# Side-chain changes in a nanobody directed at a *Sphingomonas piscis* protein

A loop lysine stood out on the modelled binding site of the C-type lysozyme inhibitor domain-containing protein from *Sphingomonas piscis*, because it met both acidic and aromatic side chains of the binder, a 112-residue nanobody.

Target sequence: MKSSPWAIGLVALTMCLAGCDLYFSNLQIVNKADSRVVGLTISDGRKTWKLRDLDRGERVTFSGHLSGEGGPNISWTWRGRRFSEDGCYYTSGSPAKGTITIAGEKLRYRCQ

Starting nanobody: EVQLVESGGGLVQAGGSLRLSCVASGIDISDADLAWYRQPPGNERDWVATIERKDPWYADSVKGRFTVSRDNAKNTLYLQMNSLEPEDTATYYCWDFNNDIWGQGTLVTVSS

Here is the predicted structure of the unmutated complex.
């Protein structure tokens, strides 16, 4: 008698979580420069997400809904200088996914 | 233990070409993430180029003039430098990202 209400609740929760991820962009950012990267941000032009600073070899995953269409602007500071590049292209129906490598003043994108 | 040894530096006239070598031991260069950095006299070390597996990318100041390649049979990373300018004068270093190991550097002097 305890199994049926809990089984229904678990199935509903699982389906919601799977559906919620379909429209989220997911970007892994890794620091492969020779020193710390600070002030790491992602912006879709309306909203800016601040990500944690990355020591050499550290990585962070951005997961969120990017509004509009384009490449998210990724900005970072390396050796006291600010740099900025646009990342993987996205639309409302095709979120940005991939890996971004920081090599000092430039990024390399591996978009899915 | 991991060791990197650069060679091929020297004096060259502006407009000339030079090829640097970075011989690795203690790692398989085909699996390594490697970079070239340079330090101009009296200045901080700058990023020149990175190669992730077979995927090179370059600083804007050298793009189109410098080419990174590797010879897996010789466990060696190359930096081919063409159309050299006096501003390219620096000590050039090979760097292994995964182990945080630097070579001792090789001096390139470009005369006008």
């Amino acid at each position: 008698m305890k199994s049926s209400p809990w089984a229904i609740g678990l199935v509903a929760l699982t389906m919601c979580l799977a559906g919620c991820d379909l429209y989220f962009s997911n970007l892994q950012i890794v620091n492969k420069a020779d020193s710390r990267v600070v002030g790491l941000t992602i912006s879709d032009g309306r909203k800016t997400w601040k990500l944690r600073d990355l020591d050499r070899g550290e990585r962070v995953t951005f997961s969120g809904h990017l509004s509009g269409e384009g490449g998210p602007n990724i900005s970072w500071t390396w050796r006291g200088r600010r740099f900025s590049e646009d990342g993987c292209y996205y639309t409302s129906g095709s979120p940005a996914k991939g890996t971004i490598t920081i090599a000092g003043e430039k990024l390399r994108y591996r978009c899915q | 233990e991991v060791q990197l040894v650069e060679s091929g530096g020297g004096l060259v006239q502006a407009g000339g070409s030079l090829r640097l070598s970075c011989v690795a031991s203690g790692i398989d260069i085909s699996d390594a993430d490697l970079a070239w950095y340079r330090q101009p006299p009296g200045n901080e070390r700058d990023w020149v180029a990175t190669i992730e597996r077979k995927d090179p990318w370059y600083a804007d100041s050298v793009k189109g003039r410098f080419t990174v390649s590797r010879d897996n049979a010789k466990n060696t990373l190359y930096l081919q430098m063409n159309s050299l300018e006096p501003e390219d004068t620096a000590t050039y270093y090979c760097w292994d990202f995964n182990n945080d190991i630097w070579g001792q550097g090789t001096l390139v002097t470009v005369s006008s």

All structures were predicted, and all effects on binding were computed from them rather than measured. Numbering runs sequentially along each chain and follows no antibody scheme.

In the starting model, that lysine, target Lys32, formed salt bridges with binder Asp33 and Glu52 and lay against binder Trp95 and Phe97. The nanobody's CDR2 reached a target strand bearing Lys106, Arg108 and Arg110, while CDR3 met target Arg56. Each trial modified the best design so far, called the incumbent.

## Trial 1: E52W and F97L

With E52W and F97L, binding was predicted to be far looser than in the starting design. In the binder, Glu52 had paired with target Lys32 and Arg110 and hydrogen-bonded to Thr101, while Phe97 had rested against target Lys32, Arg56 and Gly57. The variant could not be placed reliably, and the lost charge, the lost phenyl ring or both may have been responsible.

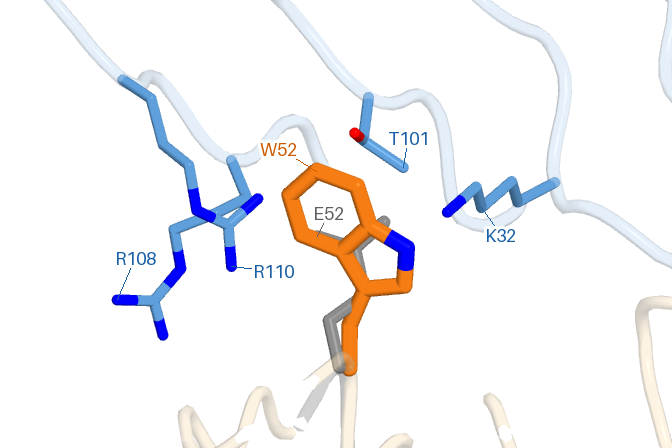
E52W laid onto the earlier pose, with the old side chain gray, the new one orange, and target Lys32, Thr101, Arg108 and Arg110 blue. Here and below, any dashes link polar atoms that lie close in one sampled model; the text goes by what most predictions agree on, which may be fewer bonds.

## Trial 2: A59P and F97N

The computed effect of A59P with F97N was a large reduction in binding. Binder Ala59 had only grazed target Glu105, but proline could have strained CDR2, and the small, polar asparagine offered little of Phe97's packing surface. No dependable pose emerged to separate these possibilities.

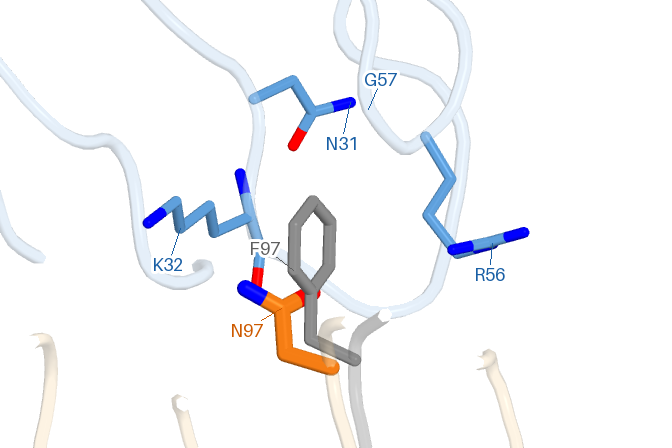
F97N superimposed on the earlier pose, beside target Asn31, Lys32, Arg56 and Gly57.

## Trial 3: P56Q and D100Q

For P56Q with D100Q, predicted binding decreased sharply. The backbone of binder Pro56 had hydrogen-bonded to target Arg108, and binder Asp100 had formed a salt bridge with target Arg56. The glutamines removed a backbone constraint and a charge, but the variant's placement was too uncertain to show which mattered.

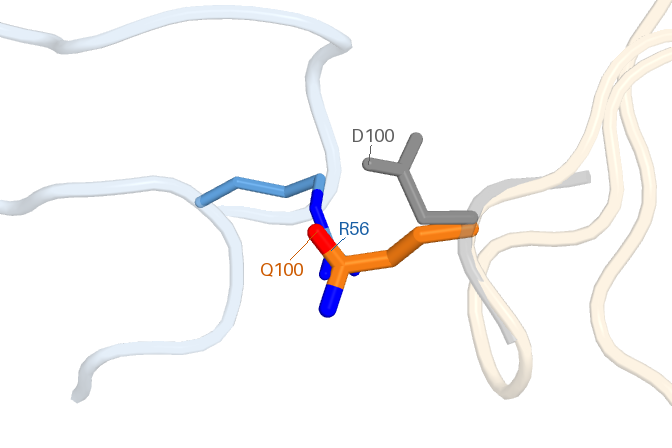
D100Q overlaid on the earlier pose, with target Arg56.

## Trial 4: E52T

The E52T variant was modelled to bind far less tightly than the incumbent, and it had no convincing pose. This change isolated binder position 52. Threonine is short and neutral, so it presumably could not replace a carboxylate reaching between target Lys32 and Arg110.

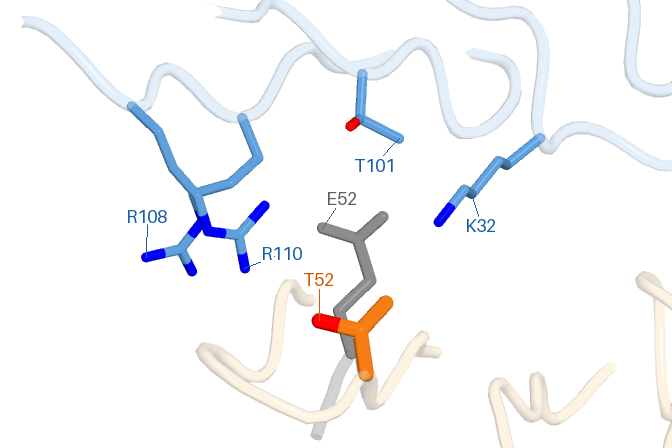
E52T on the earlier pose, among target Lys32, Thr101, Arg108 and Arg110.

## Trial 5: D55Y and F97D

Compared with the incumbent, the binder carrying D55Y and F97D showed a large loss of predicted affinity. Binder Asp55 had paired with target Arg108 and Arg110, a charge interaction unavailable to tyrosine, while aspartate at 97 removed an aromatic surface. Either loss could explain why no reliable complex was found.

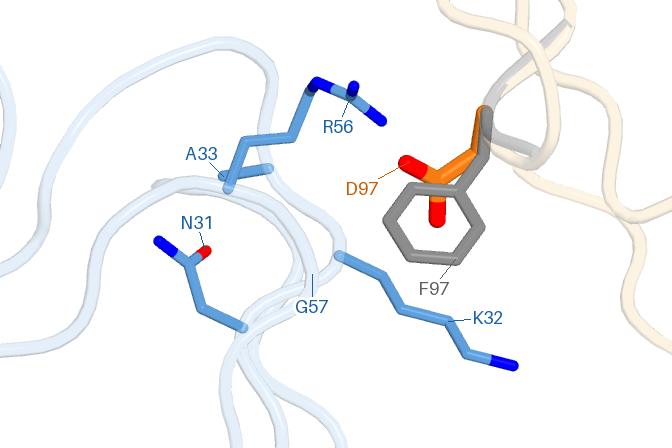
F97D on the earlier pose, near target Asn31, Lys32, Ala33, Arg56 and Gly57.

## Trial 6: W57L and D100N

With W57L and D100N, predicted binding improved, and this variant became the incumbent. Binder Trp57 had lain against target Thr101, Ala103 and Arg108, whereas leucine met Lys106 and Arg108, whose long aliphatic stems can accommodate a nonpolar neighbour. Binder Asn100 stayed against target Arg56 without the salt bridge.

Elsewhere, binder Arg45 lost both its salt bridge to target Asp34 and a potentially repulsive approach to Arg79, and binder Glu52 ceased packing against target Arg110 while remaining paired with it. A better fit may have outweighed the lost interactions, although neither change could be credited alone.

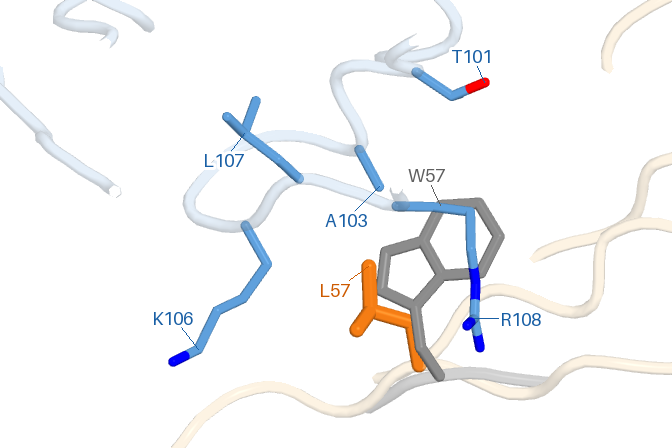
W57L with target Thr101, Ala103, Lys106, Leu107 and Arg108.

## Trial 7: E52H

E52H was predicted to leave the binder far looser than the new incumbent. Histidine can form hydrogen bonds but offers no negative charge to target Lys32 and Arg110. As with tryptophan and threonine, no trustworthy pose resulted, suggesting that this position needed its acid.

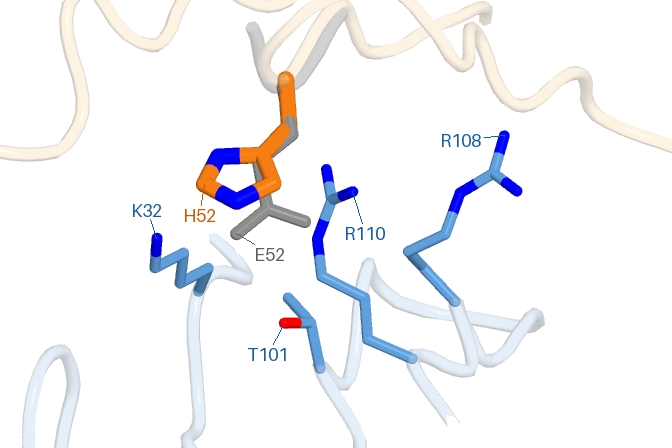
E52H overlaid on the earlier pose, with target Lys32, Thr101, Arg108 and Arg110.

## Trial 8: A32K

The modelled effect of A32K on binding was an improvement, and the change was carried forward. Neither alanine nor lysine at this position in the binder's CDR1 made persistent contact with the target, so the contacts did not explain the gain.

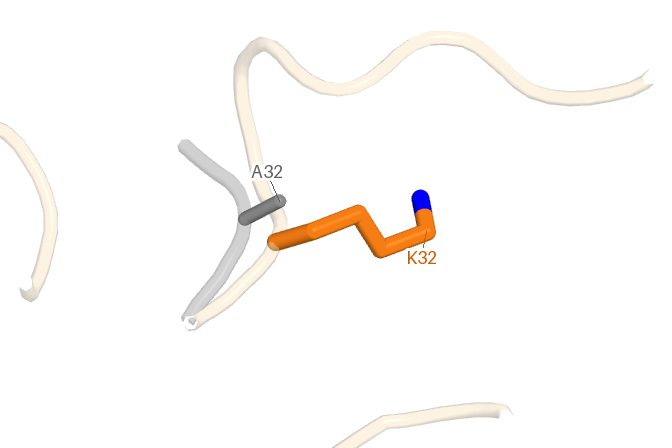
A32K in the binder, with no target residue near enough to draw.

## Trial 9: T50S and R53G

For T50S with R53G, computed binding increased, and both changes entered the incumbent. Binder Ser50, like the threonine before it, only brushed target Ala103 and Arg108, and position 53 had no lasting contact in either form. Binder Asp55, however, regained a salt bridge to target Arg108 seen in the starting model. Smaller side chains, a freer backbone or less positive charge might have helped CDR2 settle against this basic strand.

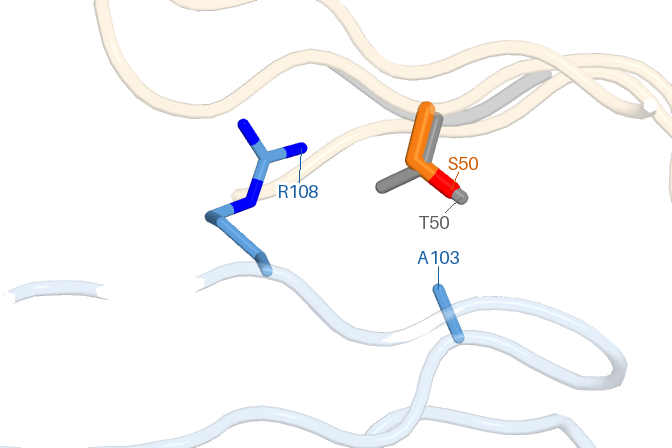
T50S beside target Ala103 and Arg108.

## Trial 10: D28T and L57Y

The variant with D28T and L57Y was expected to bind much less tightly than the incumbent. Binder position 28 had no stable contact before or after. Binder Tyr57 met target Ala103 and Arg108 but gave up Lys106, resembling the original tryptophan. The salt bridge from binder Asp46 to target Arg81 also disappeared, as did the backbone hydrogen bond from binder Asp60 to target Glu105. The ring may have displaced this edge of the interface, though D28T could have contributed.

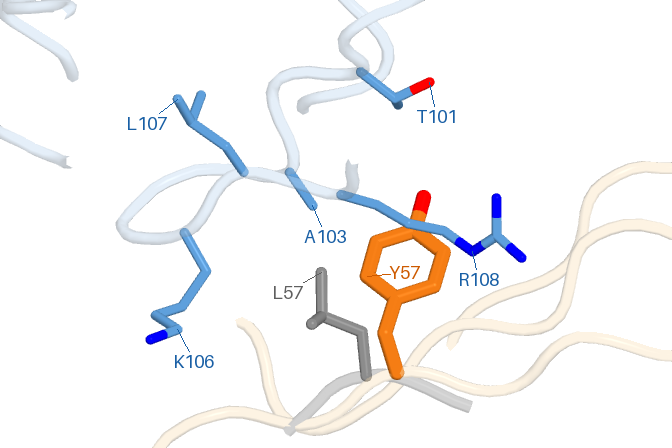
L57Y with target Thr101, Ala103, Lys106, Leu107 and Arg108.

## Trial 11: L57Q

Relative to the incumbent, the L57Q binder showed a large loss of predicted affinity. Glutamine kept leucine's contacts with target Lys106 and Arg108 and even added a hydrogen bond to the backbone of Leu107. That bond plausibly failed to repay the cost of stripping water from an amide where a nonpolar side chain had sat.

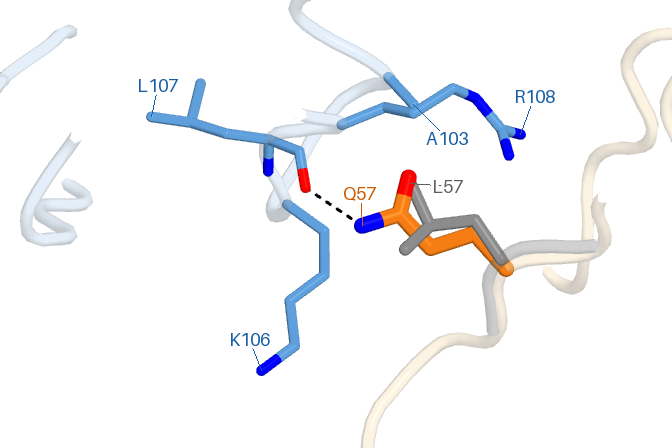
L57Q beside target Ala103, Lys106, Leu107 and Arg108.

## Trial 12: I51L and L57M

With I51L and L57M, modelled binding deteriorated, though less steeply. Binder Met57 spread onto target Ala103 and Leu107 as well as Lys106 and Arg108. Meanwhile, binder position 51 lost its glancing contact with target Arg108, and binder Asp55 lost its salt bridge to the same residue. Broader packing apparently did not compensate, and either change might have disturbed CDR2.

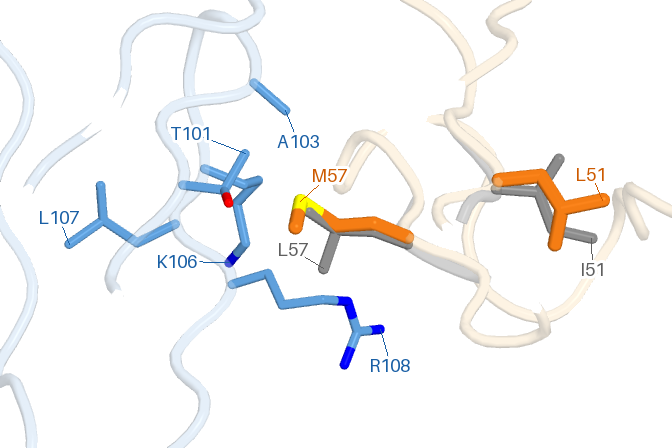
L57M and I51L with target Thr101, Ala103, Lys106, Leu107 and Arg108.

## Trial 13: D33N and I51D

D33N with I51D was predicted to give a far looser complex than the incumbent's. Asparagine neutralised binder Asp33, a partner of target Lys32, while aspartate put a charge in place of binder Ile51, which may support the nanobody's own fold. Without a credible pose, the cause remained open.

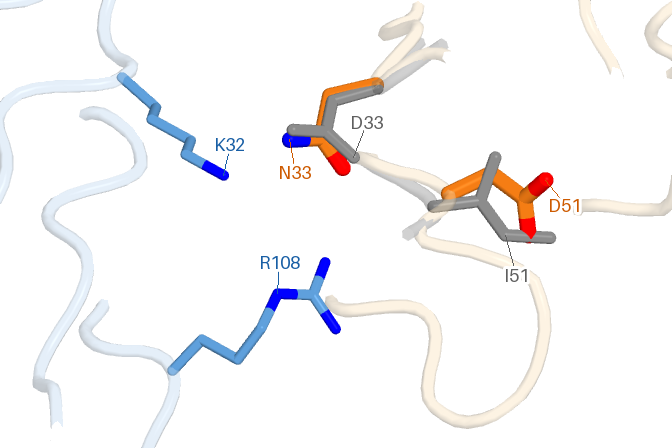
D33N and I51D on the earlier pose, with target Lys32 and Arg108.

## Trial 14: W95Y and N100E

The computed effect of W95Y with N100E was a large reduction in binding. Binder Trp95 had covered target Lys32, Ala33, Asp34 and Arg56, a surface that tyrosine's smaller ring may not span. Glutamate at binder position 100 could in principle have paired with target Arg56, but no well-defined complex emerged.

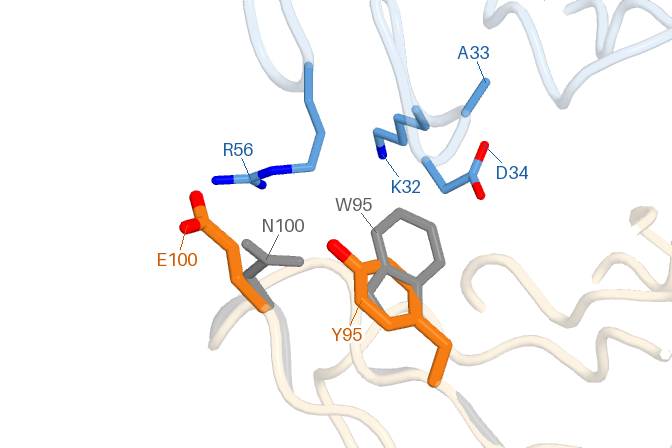
W95Y and N100E superimposed on the earlier pose, with target Lys32, Ala33, Asp34 and Arg56.

## Trial 15: D33K

For D33K, predicted binding decreased greatly, and the nanobody's placement became uncertain. The change replaced the acid facing target Lys32 with another positive charge, probably turning attraction into repulsion. Lysine had been favourable at neighbouring binder position 32, which had no such partner.

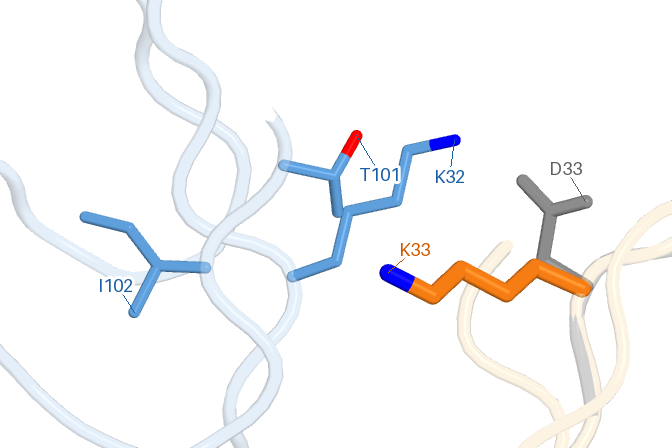
D33K on the earlier pose, near target Lys32, Thr101 and Ile102.

## Trial 16: D55E and L57Y

The variant with D55E and L57Y was modelled to bind far less tightly than the incumbent. Binder Glu55 kept the salt bridge to target Arg110 but lost both the bridge and the backbone hydrogen bond to Arg108. Binder Tyr57 again relinquished target Lys106, and binder Asp60 again lost its bond to target Glu105. The acid's length may have mattered, but the tyrosine alone might account for the result.

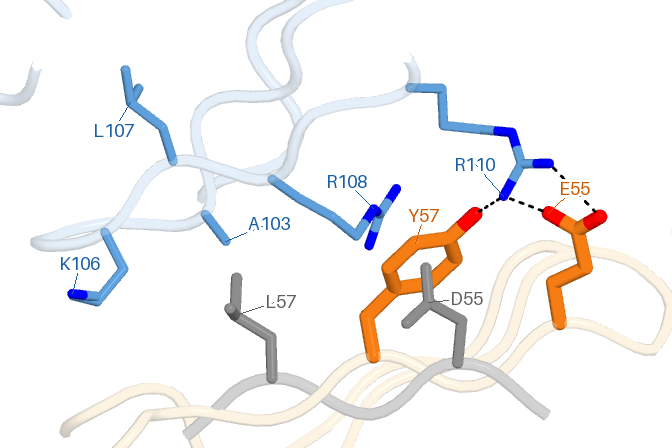
L57Y and D55E with target Ala103, Lys106, Leu107, Arg108 and Arg110.

## Trial 17: P56Y and L57K

Against the incumbent, the binder carrying P56Y and L57K showed a large loss of computed affinity and could not be positioned with confidence. Lysine brought a positive charge to where leucine had met target Lys106 and Arg108, inviting repulsion. Binder Pro56 had only skimmed target Arg108 but may have held the loop in shape.

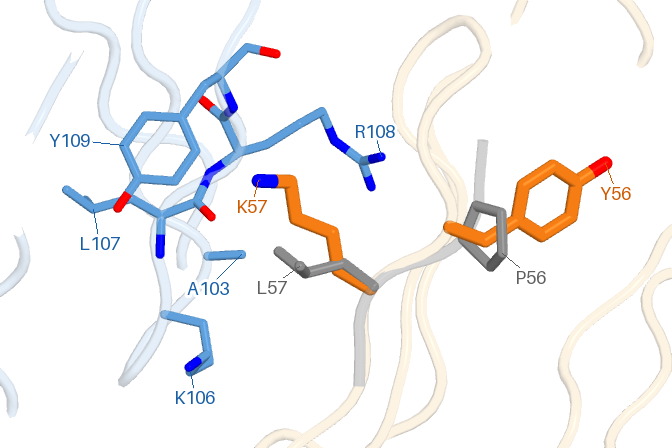
L57K and P56Y on the earlier pose, with target Ala103, Lys106, Leu107, Arg108 and Tyr109.

## Trial 18: D33E and F97E

With D33E and F97E, predicted binding deteriorated severely, leaving no reliable pose. Binder position 33 kept its charge but gained length, perhaps spoiling its alignment with target Lys32, while position 97 lost its aromatic ring. Every replacement of binder Phe97 had fared badly, although always alongside another change.

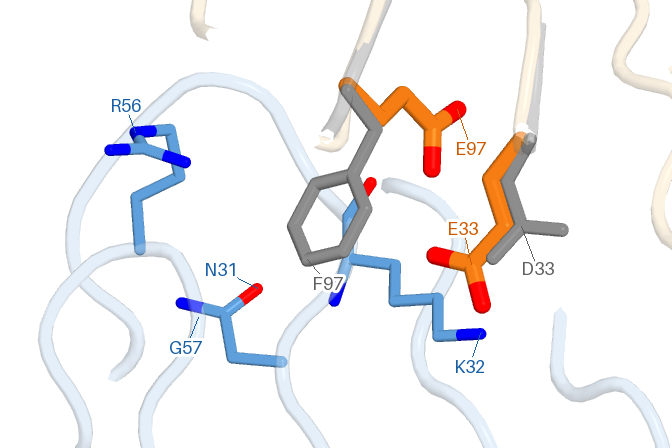
F97E and D33E overlaid on the earlier pose, with target Asn31, Lys32, Arg56 and Gly57.

## The design carrying A32K, T50S, R53G, W57L and D100N

The incumbent from trial 9 was the best design overall, with a confidently modelled interface and far better predicted binding than the starting nanobody.

Final sequence: EVQLVESGGGLVQAGGSLRLSCVASGIDISDKDLAWYRQPPGNERDWVASIEGKDPLYADSVKGRFTVSRDNAKNTLYLQMNSLEPEDTATYYCWDFNNNIWGQGTLVTVSS

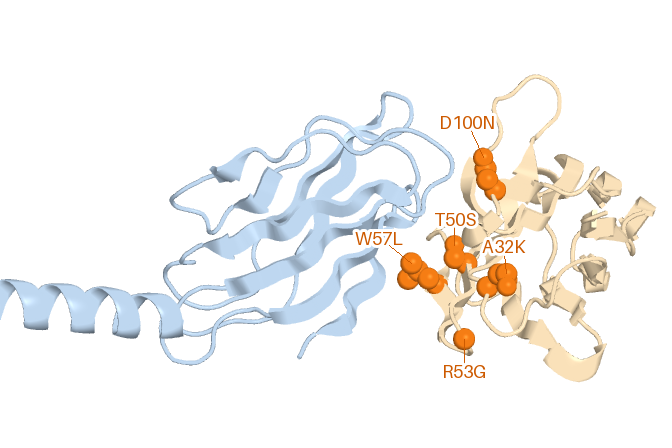
The final complex, with the target pale blue, the binder pale orange and the side chains that differ from the start as orange spheres.

The predictions favoured a binder that met this target's basic residues with acids: Asp33 at target Lys32, Glu52 among Lys32, Arg108 and Arg110, and Asp55 at Arg108 and Arg110. Single changes supported this directly for positions 33 and 52. In the framework, binder Asp46 and Asp60 paired with target Arg81 and Lys106 respectively, and binder Tyr37, Trp47 and Trp102 supplied packing, though none of these was varied.

The models also favoured keeping the binder's aromatic Trp95 and Phe97 against target Lys32 and Arg56, and a compact, nonpolar leucine at binder position 57 against target Lys106 and Arg108. Neutral Asn100, small residues at 50 and 53, and lysine at 32 accompanied the predicted gains. The changes to avoid, on this evidence, were removing the acid at 52, reversing the charge at 33 and placing a polar amide at 57, along with, less certainly, replacing either of those CDR3 aromatics or putting a ring or a positive charge at 57.